The target is ribonuclease VapC from an Acidobacteriota bacterium.

Target sequence: MNARYLLDTSAASYAITKKSLAFDHHVAKVPMAEIGVSTVTEGELRYGLARRPSPALQATIDTFLLAVTVFPWDSEAAHHYGDLRAGLERLGQLLGSMDMMIAAHALSLGLTLISSDVAFKRIKHLKVEDWTK

Starting minibinder sequence: MTRWQKDLAAAQEFVKLFSELEKSDSEENKKLLKELEPVKKEFKSIVKNGDGDGALEKVKEKLNKVIKKYKKLQ

In silico complex, binder last:
Amino acid sequence: MNARYLLDTSAASYAITKKSLAFDHHVAKVPMAEIGVSTVTEGELRYGLARRPSPALQATIDTFLLAVTVFPWDSEAAHHYGDLRAGLERLGQLLGSMDMMIAAHALSLGLTLISSDVAFKRIKHLKVEDWTK
Amino acid sequence: MTRWQKDLAAAQEFVKLFSELEKSDSEENKKLLKELEPVKKEFKSIVKNGDGDGALEKVKEKLNKVIKKYKKLQ
Repeated sequence: MNARYLLDTSAASYAITKKSLAFDHHVAKVPMAEIGVSTVTEGELRYGLARRPSPALQATIDTFLLAVTVFPWDSEAAHHYGDLRAGLERLGQLLGSMDMMIAAHALSLGLTLISSDVAFKRIKHLKVEDWTK
Repeated sequence: MTRWQKDLAAAQEFVKLFSELEKSDSEENKKLLKELEPVKKEFKSIVKNGDGDGALEKVKEKLNKVIKKYKKLQ
């Protein structure tokens, strides 16, 4: 497995919409083999399309998902999620459920999470990079 | 072109062909969809593993053969 980075949903959206030049510059330097997304993010992207169908957006999303590695959110992710959620709850620092699912997925895979949401930096052992900077 | 750009361009060609084939109910296009699936799987493996440009070009040749068959049916 060559993946090094897991994009959260916002980062995947930047890759698809090209609305951040800094993000585009970062991603162009990284081999595609190193970039993945969770099926949680795939679900969010497909929800956005289902809400407001567009053949152009569908083609763009399908192209992106074909080109990156899509990691199934599996039992290993679920194990990390349980530990992560319980730990954050004890600290009074819960994130949204899908954010915790994505963070747990990155932890389970040993990948660096790509996100501009500073809330992820509170998570122990999670490597986080912001490619919008 | 960066490798990122090459992979996205190839993915776009796959998606365009899938979209055209899925619109049709013809048995010939259903057969082409079945031909395309192993080529798509090979492409995903090449991208995931970071295989070299030669492997990518071989997959694109296979994709082009399916595209030619599709165009002949139109």

All structures and outcomes here come from computation, and no affinity is measured.

## Variant 1

With Asp7→Arg/Val47→Pro, the binder ranks far worse than its parent, the best design so far. Both original residues lie against target Met32, but the variant cannot be placed reliably. Proline may disrupt the binder's second helix, although the charge reversal in the first could also contribute.

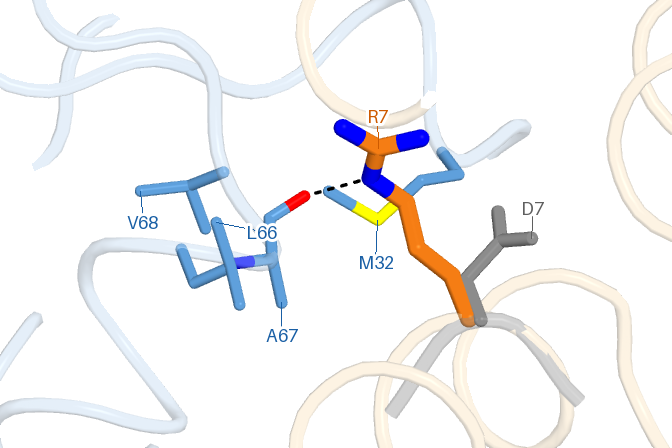
Asp7→Arg near target Met32 and Leu66, with the old side chain gray, the new one orange and target residues blue. These views use one predicted model apiece and draw its polar contacts as dashes; a bond that most other predictions lack is treated as absent in the text.

## Variant 2

Lys40→Asp/Phe43→Tyr is expected to hurt severely. In the parent, both second-helix residues rest against target Leu66; the variant has no dependable binding geometry. A short carboxylate and an added hydroxyl may each be poor company for leucine.

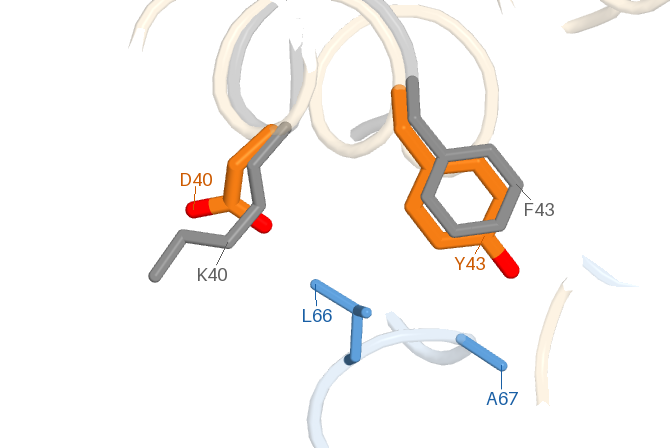
Lys40→Asp/Phe43→Tyr, overlaid on the parent's pose, beside target Leu66 and Ala67.

## Variant 3

The modelled interface improves with Thr2→Ser/Val47→Gly, and this variant becomes the parent. Binder Ser2 sits more closely against target Ala28. Gly47 gives up valine's contact with target Met32, while its backbone hydrogen-bonds to target Asn2, Ala3 and Thr69, perhaps because the missing side chain allows a closer approach. Binder Lys40 and Lys44 leave target Leu66, so the gain accompanies an exchange of contacts.

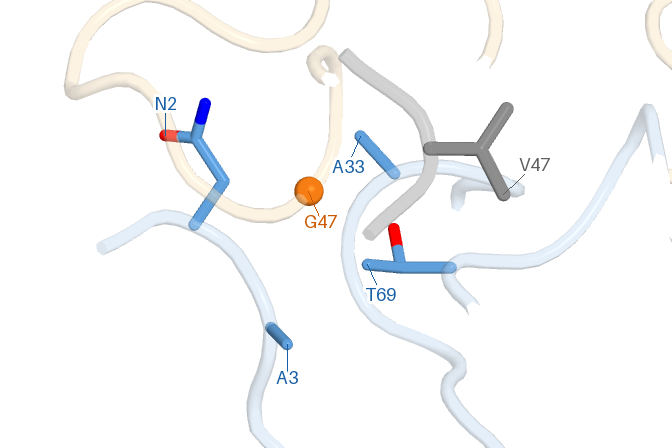
Val47→Gly near target Asn2, Ala3 and Thr69, with the old binder overlaid on the new pose.

## Variant 4

Phe43→Tyr/Gly47→Tyr underperforms badly in silico and yields no reliable complex. A large ring at binder position 47 probably obstructs glycine's close approach to target Asn2, Ala3 and Thr69. However, Tyr43, replacing a contact with target Leu66, also appears in variant 2 and may share responsibility.

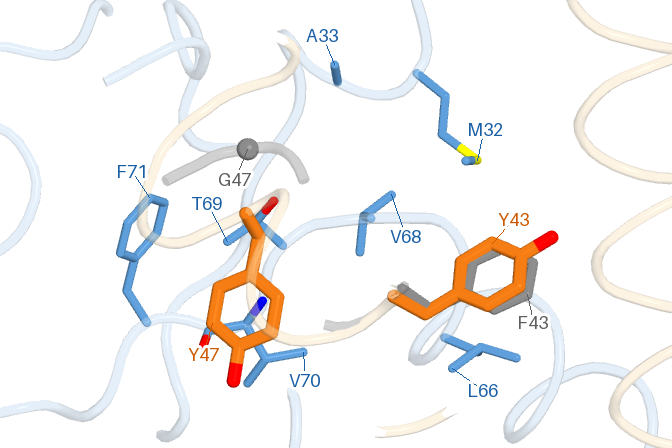
Phe43→Tyr/Gly47→Tyr, overlaid on the parent's pose, near target Met32, Leu66 and Thr69.

## Variant 5

Lys48→Leu/Asn49→Lys leaves the ranking essentially unchanged, and the parent is retained. Binder Leu48 covers target Thr69 and Phe71 as lysine does. Position 49 still hydrogen-bonds to target Asn2 through its own backbone, which plausibly explains the tolerance for a new side chain.

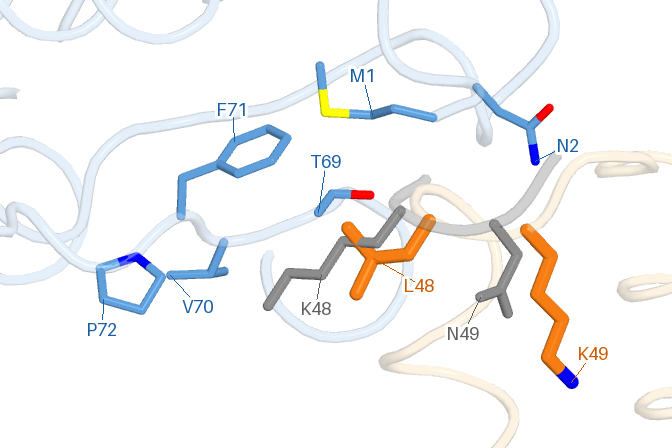
Lys48→Leu/Asn49→Lys beside target Asn2, Thr69 and Phe71.

## Variant 6

With Gly47→Val/Lys48→His, the modelled interaction gets stronger, and both substitutions are carried forward. Restored Val47 trades glycine's hydrogen bonds for contact with target Met32. Binder His48 leaves target Phe71, lies against Val68 and Thr69, and hydrogen-bonds to the target backbone at Ala67 and Val68, while its own backbone bonds to target Asn2. The pair may succeed by combining nonpolar packing with polar anchoring.

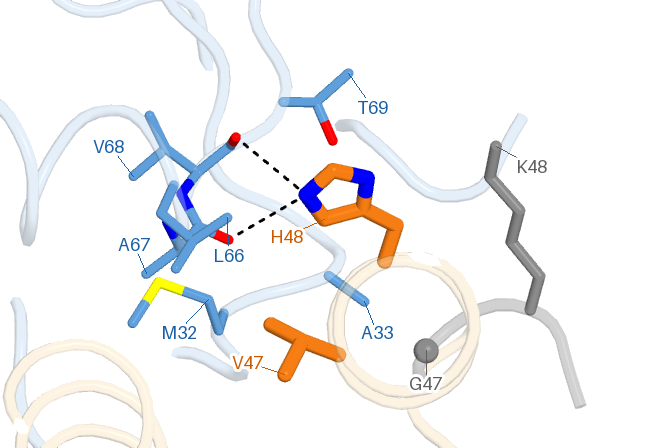
Gly47→Val/Lys48→His near target Met32, Ala67, Val68 and Thr69, with the old binder overlaid on the new pose.

## Variant 7

Gln12→Glu/Ser19→Met ranks better and becomes the parent. Binder position 12 only grazes target Thr63 before and after. Whereas Ser19 has no persistent partner, Met19 reaches Pro55, Gln58 and Ala59 on a target helix. This added packing is the likelier source of the gain, though it is not tested alone.

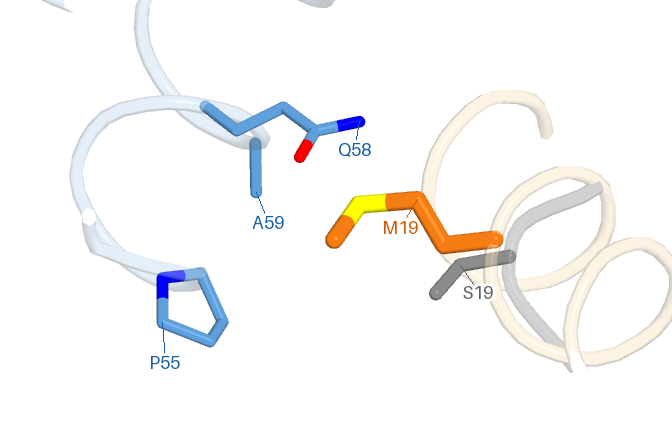
Ser19→Met beside target Pro55, Gln58 and Ala59.

## Variant 8

The modelled interface deteriorates sharply with Leu8→Lys/Met19→Asp, and no credible pose remains. In the parent, binder Leu8 contacts target Met32, and Met19 covers the patch around target Pro55. Placing charges at these largely nonpolar sites probably costs hydration with little in return.

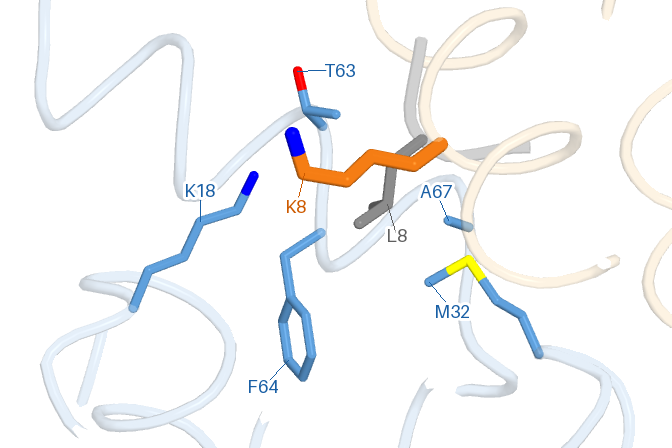
Leu8→Lys near target Met32, Thr63 and Phe64.

## Variant 9

Ala11→Thr/Asn49→Ala ranks far worse, leaving the binder's placement uncertain. Binder Ala11 fits against target Thr63 and Leu66, whereas Asn49 only brushes target Asn2 and Ala33. Since position 49 tolerates replacement in variant 5, crowding by the branched threonine is the more plausible cause.

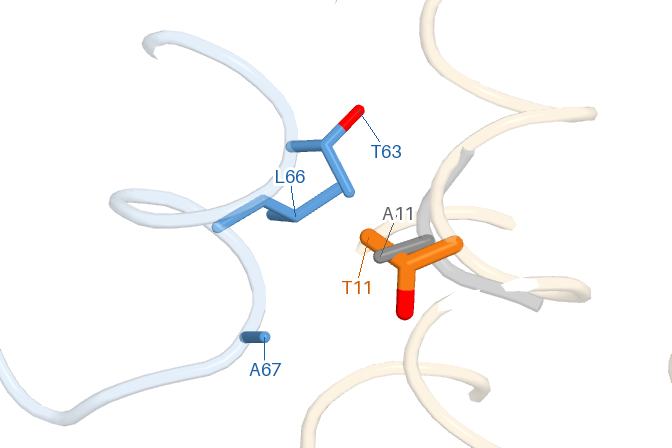
Ala11→Thr beside target Thr63, Leu66 and Ala67.

## Variant 10

Ala11→Gly/Met19→Asn makes the modelled interaction much weaker. Binder Gly11 gains a backbone hydrogen bond to target Thr63 but loses alanine's packing there and at Leu66. Asn19 merely skims target Gln58, Ala59 and Asp62. New contacts from binder Glu12 to target Thr60 apparently cannot offset the lost nonpolar surface, and glycine may also loosen the first helix.

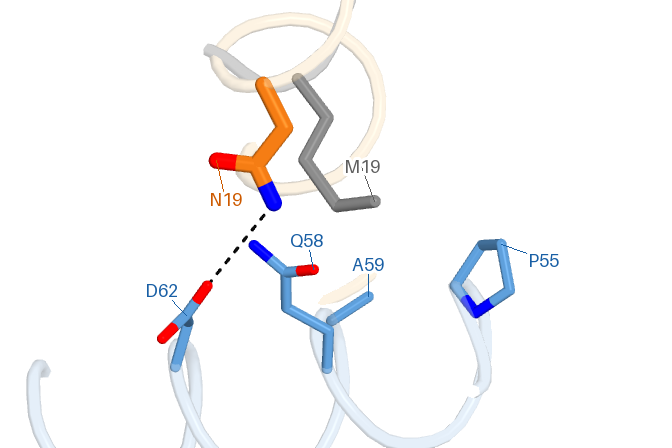
Met19→Asn near target Pro55, Gln58, Ala59 and Asp62.

## Variant 11

Trp4→Arg/Lys40→Arg underperforms in silico. Binder Trp4 covers target Val27, Met32 and Ile35; arginine retains packing only with Met32 and hydrogen-bonds to the target backbone at Val27 and Val30. Binder Asp7 and Leu8 lose Met32, while Arg40 keeps target Leu66. The new hydrogen bonds seem a poor exchange for aromatic coverage.

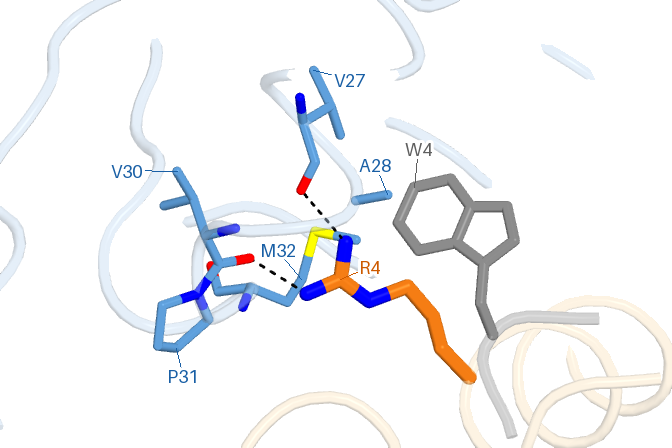
Trp4→Arg near target Val27, Val30 and Met32, with the old binder overlaid on the new pose.

## Variant 12

Trp4→Tyr/His48→Lys is expected to hurt greatly. Binder Tyr4 preserves tryptophan's contacts with target Val27, Met32 and Ile35. Lys48 keeps only its backbone bond to target Asn2, losing histidine's packing and its hydrogen bonds to the target backbone from Leu66 to Val68. Binder Val47 also leaves target Met32. These losses point toward position 48.

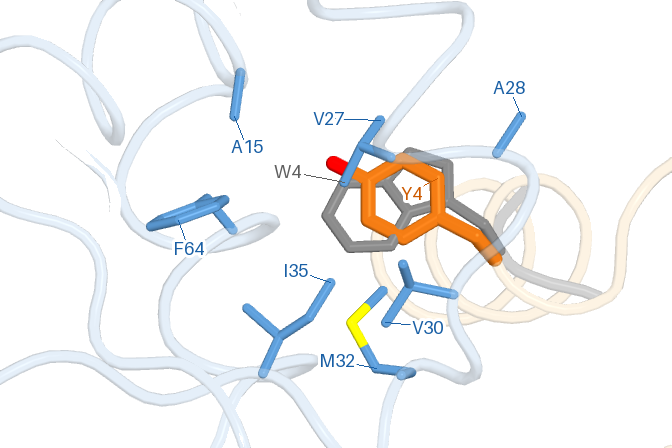
Trp4→Tyr beside target Val27, Met32 and Ile35.

## Variant 13

The modelled interface deteriorates greatly with Lys31→Ala/Val47→Ser/His48→Arg. Binder position 31 has no stable contact in either form. Ser47 replaces packing against target Met32 and Ala67 with hydrogen bonds to Leu66, Ala67 and Thr69, while Arg48 makes only glancing contacts. A long, flexible cation appears unable to reproduce histidine's fit, although serine may also contribute.

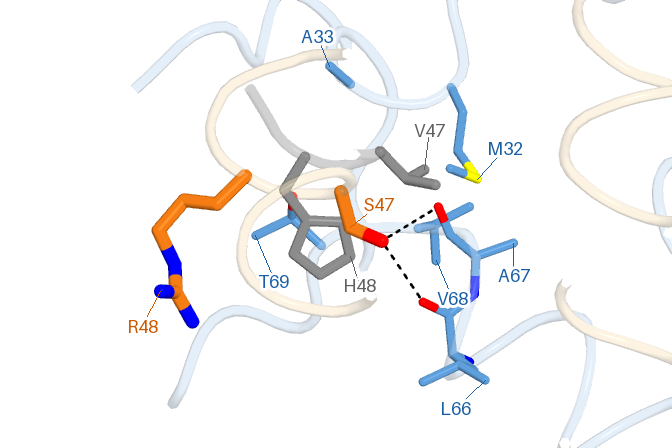
Val47→Ser/His48→Arg near target Met32, Leu66, Ala67 and Thr69.

## Variant 14

Trp4→Tyr/Lys60→Met/Lys68→Ala outperforms the parent in silico and replaces it. Binder Tyr4 keeps tryptophan's partners and adds target Ala28, whose backbone now hydrogen-bonds to binder Ser2. Binder Leu8 also reaches target Thr63. Positions 60 and 68, in the binder's third helix, have no lasting target contact before or after, but indirect effects cannot be excluded. Tyrosine's acceptance here further implicates Lys48 in variant 12.

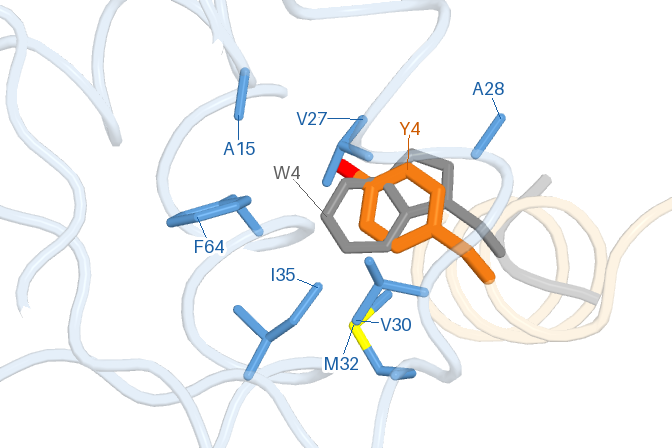
Trp4→Tyr beside target Val27, Ala28, Met32 and Ile35.

## Variant 15

With Tyr4→Leu/Gly50→Asp, the modelled interaction gets far weaker. Binder Leu4 retains target Val27 and Met32 but misses Ala28 and Ile35, suggesting that it is too small to span the patch. Asp50, in a binder loop, remains marginal near target Ala33, though replacing glycine could strain that loop.

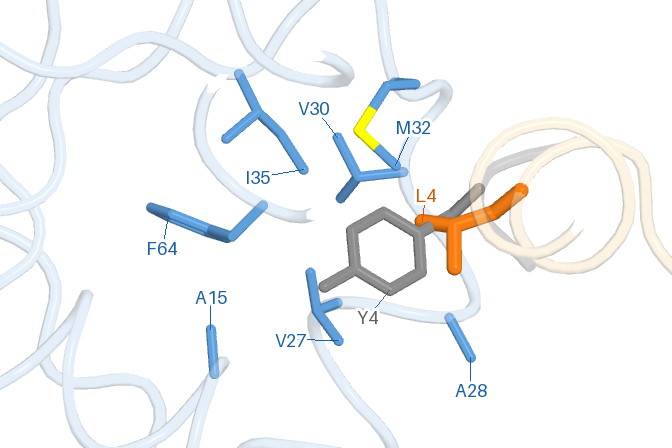
Tyr4→Leu near target Val27, Ala28, Met32 and Ile35.

## Variant 16

Ser2→Ala/Asp7→Glu/Lys40→Arg ranks much worse. Binder Ala2 lacks the hydroxyl that bonds to the backbone of target Ala28, and binder Tyr4 loses that residue too. Glu7 and Arg40 keep their respective contacts with target Met32 and Leu66. The missing hydrogen bond may matter, but the contacts do not fully explain so large a decline.

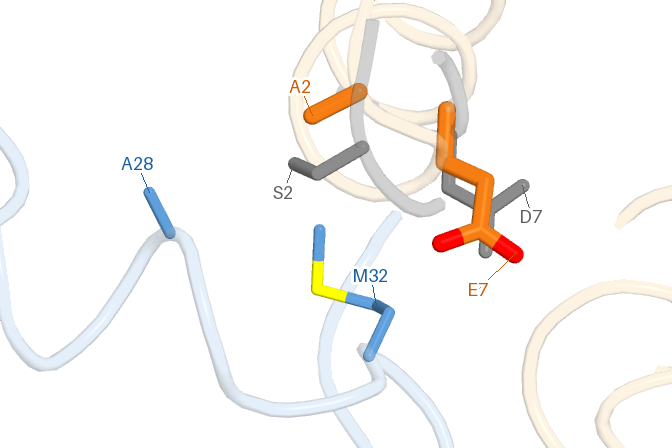
Ser2→Ala/Asp7→Glu beside target Ala28 and Met32.

## Variant 17

Gln5→Glu/Leu33→Ile performs about as well as the parent in silico and is not adopted. Binder position 5 still only brushes target Ala28, and position 33 has no consistent partner, as befits a neutral result.

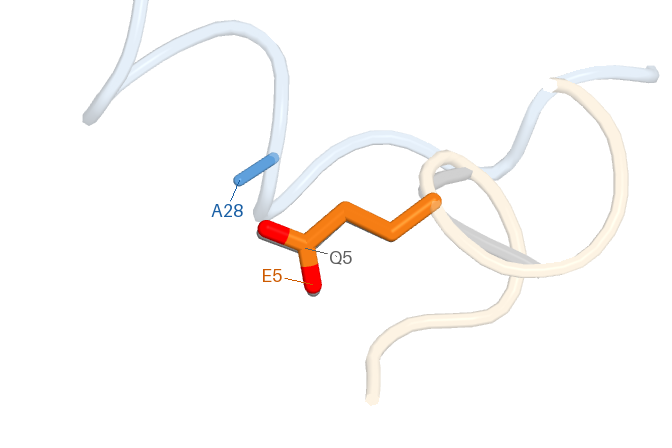
Gln5→Glu near target Ala28.

## Variant 18

Leu8→Phe/Gly50→Trp underperforms by a wide margin in silico. Binder Phe8 leaves target Met32 and lies against Thr60, Thr63 and Phe64, while Trp50 reaches target Met32 and Ala67, which glycine does not. The binder shifts, separating its Ser2 from target Ala28 and its Tyr4 from target Ile35. The added bulk probably displaces an arrangement that already fits.

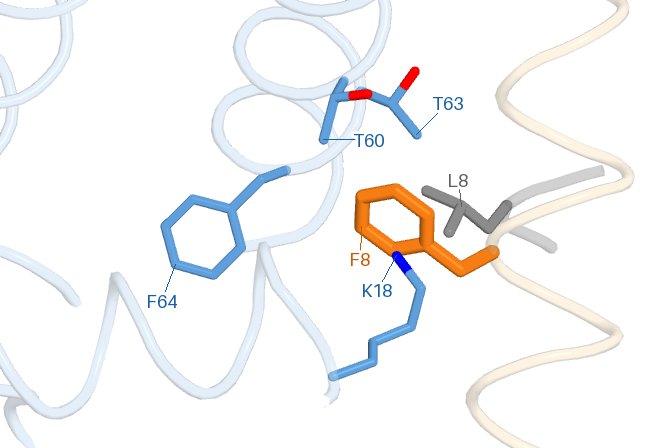
Leu8→Phe near target Thr60, Thr63 and Phe64, with the old binder overlaid on the new pose.

## The final design and the target's preferences

Variant 14 is the best design overall, ranking far better than the start, with a confidently predicted interface. It carries Thr2→Ser/Trp4→Tyr/Gln12→Glu/Ser19→Met/Lys48→His/Lys60→Met/Lys68→Ala.

Final sequence: MSRYQKDLAAAEEFVKLFMELEKSDSEENKKLLKELEPVKKEFKSIVHNGDGDGALEKVMEKLNKVIAKYKKLQ

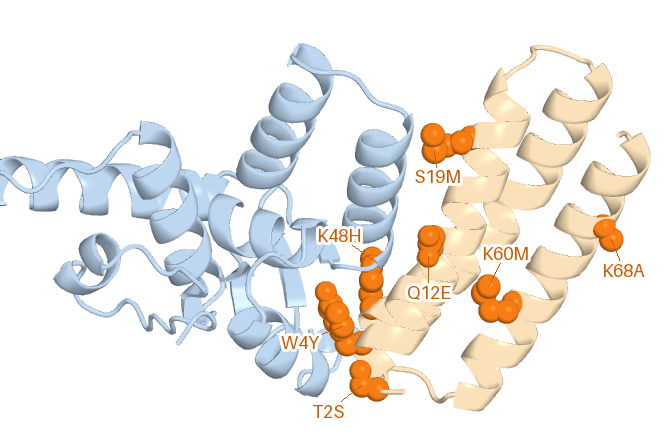
The final complex, with the target pale blue, the binder pale orange and side chains that differ from the start as orange spheres.

The predictions favor a mostly nonpolar face formed by the binder's first two helices, although every preference is inferred from combined substitutions. The target patch of Val27, Ala28, Met32 and Ile35 suits an aromatic residue at binder position 4, with Leu8 and Val47 also covering Met32. Along the target helix from Pro55 to Leu66, the binder does best with a small alanine at 11, valine at 15 and a long, nonpolar methionine at 19. Binder Phe14 and Phe43 surround target Leu66 together with Lys40 and Lys44.

The favored polar contacts largely address the target's backbone: binder Ser2 at Ala28, and binder His48 at Ala67 and Val68. Glycine at binder position 47 offers an alternative set of backbone bonds, but valine paired with His48 ranks better.

The predictions disfavor charge at binder positions 4, 8 and 19, either enlarging or removing the side chain of Ala11, lysine or arginine in place of His48, and bulky rings at 8, 47 or 50. Additional hydrogen bonds seldom compensate in these models when close packing is lost.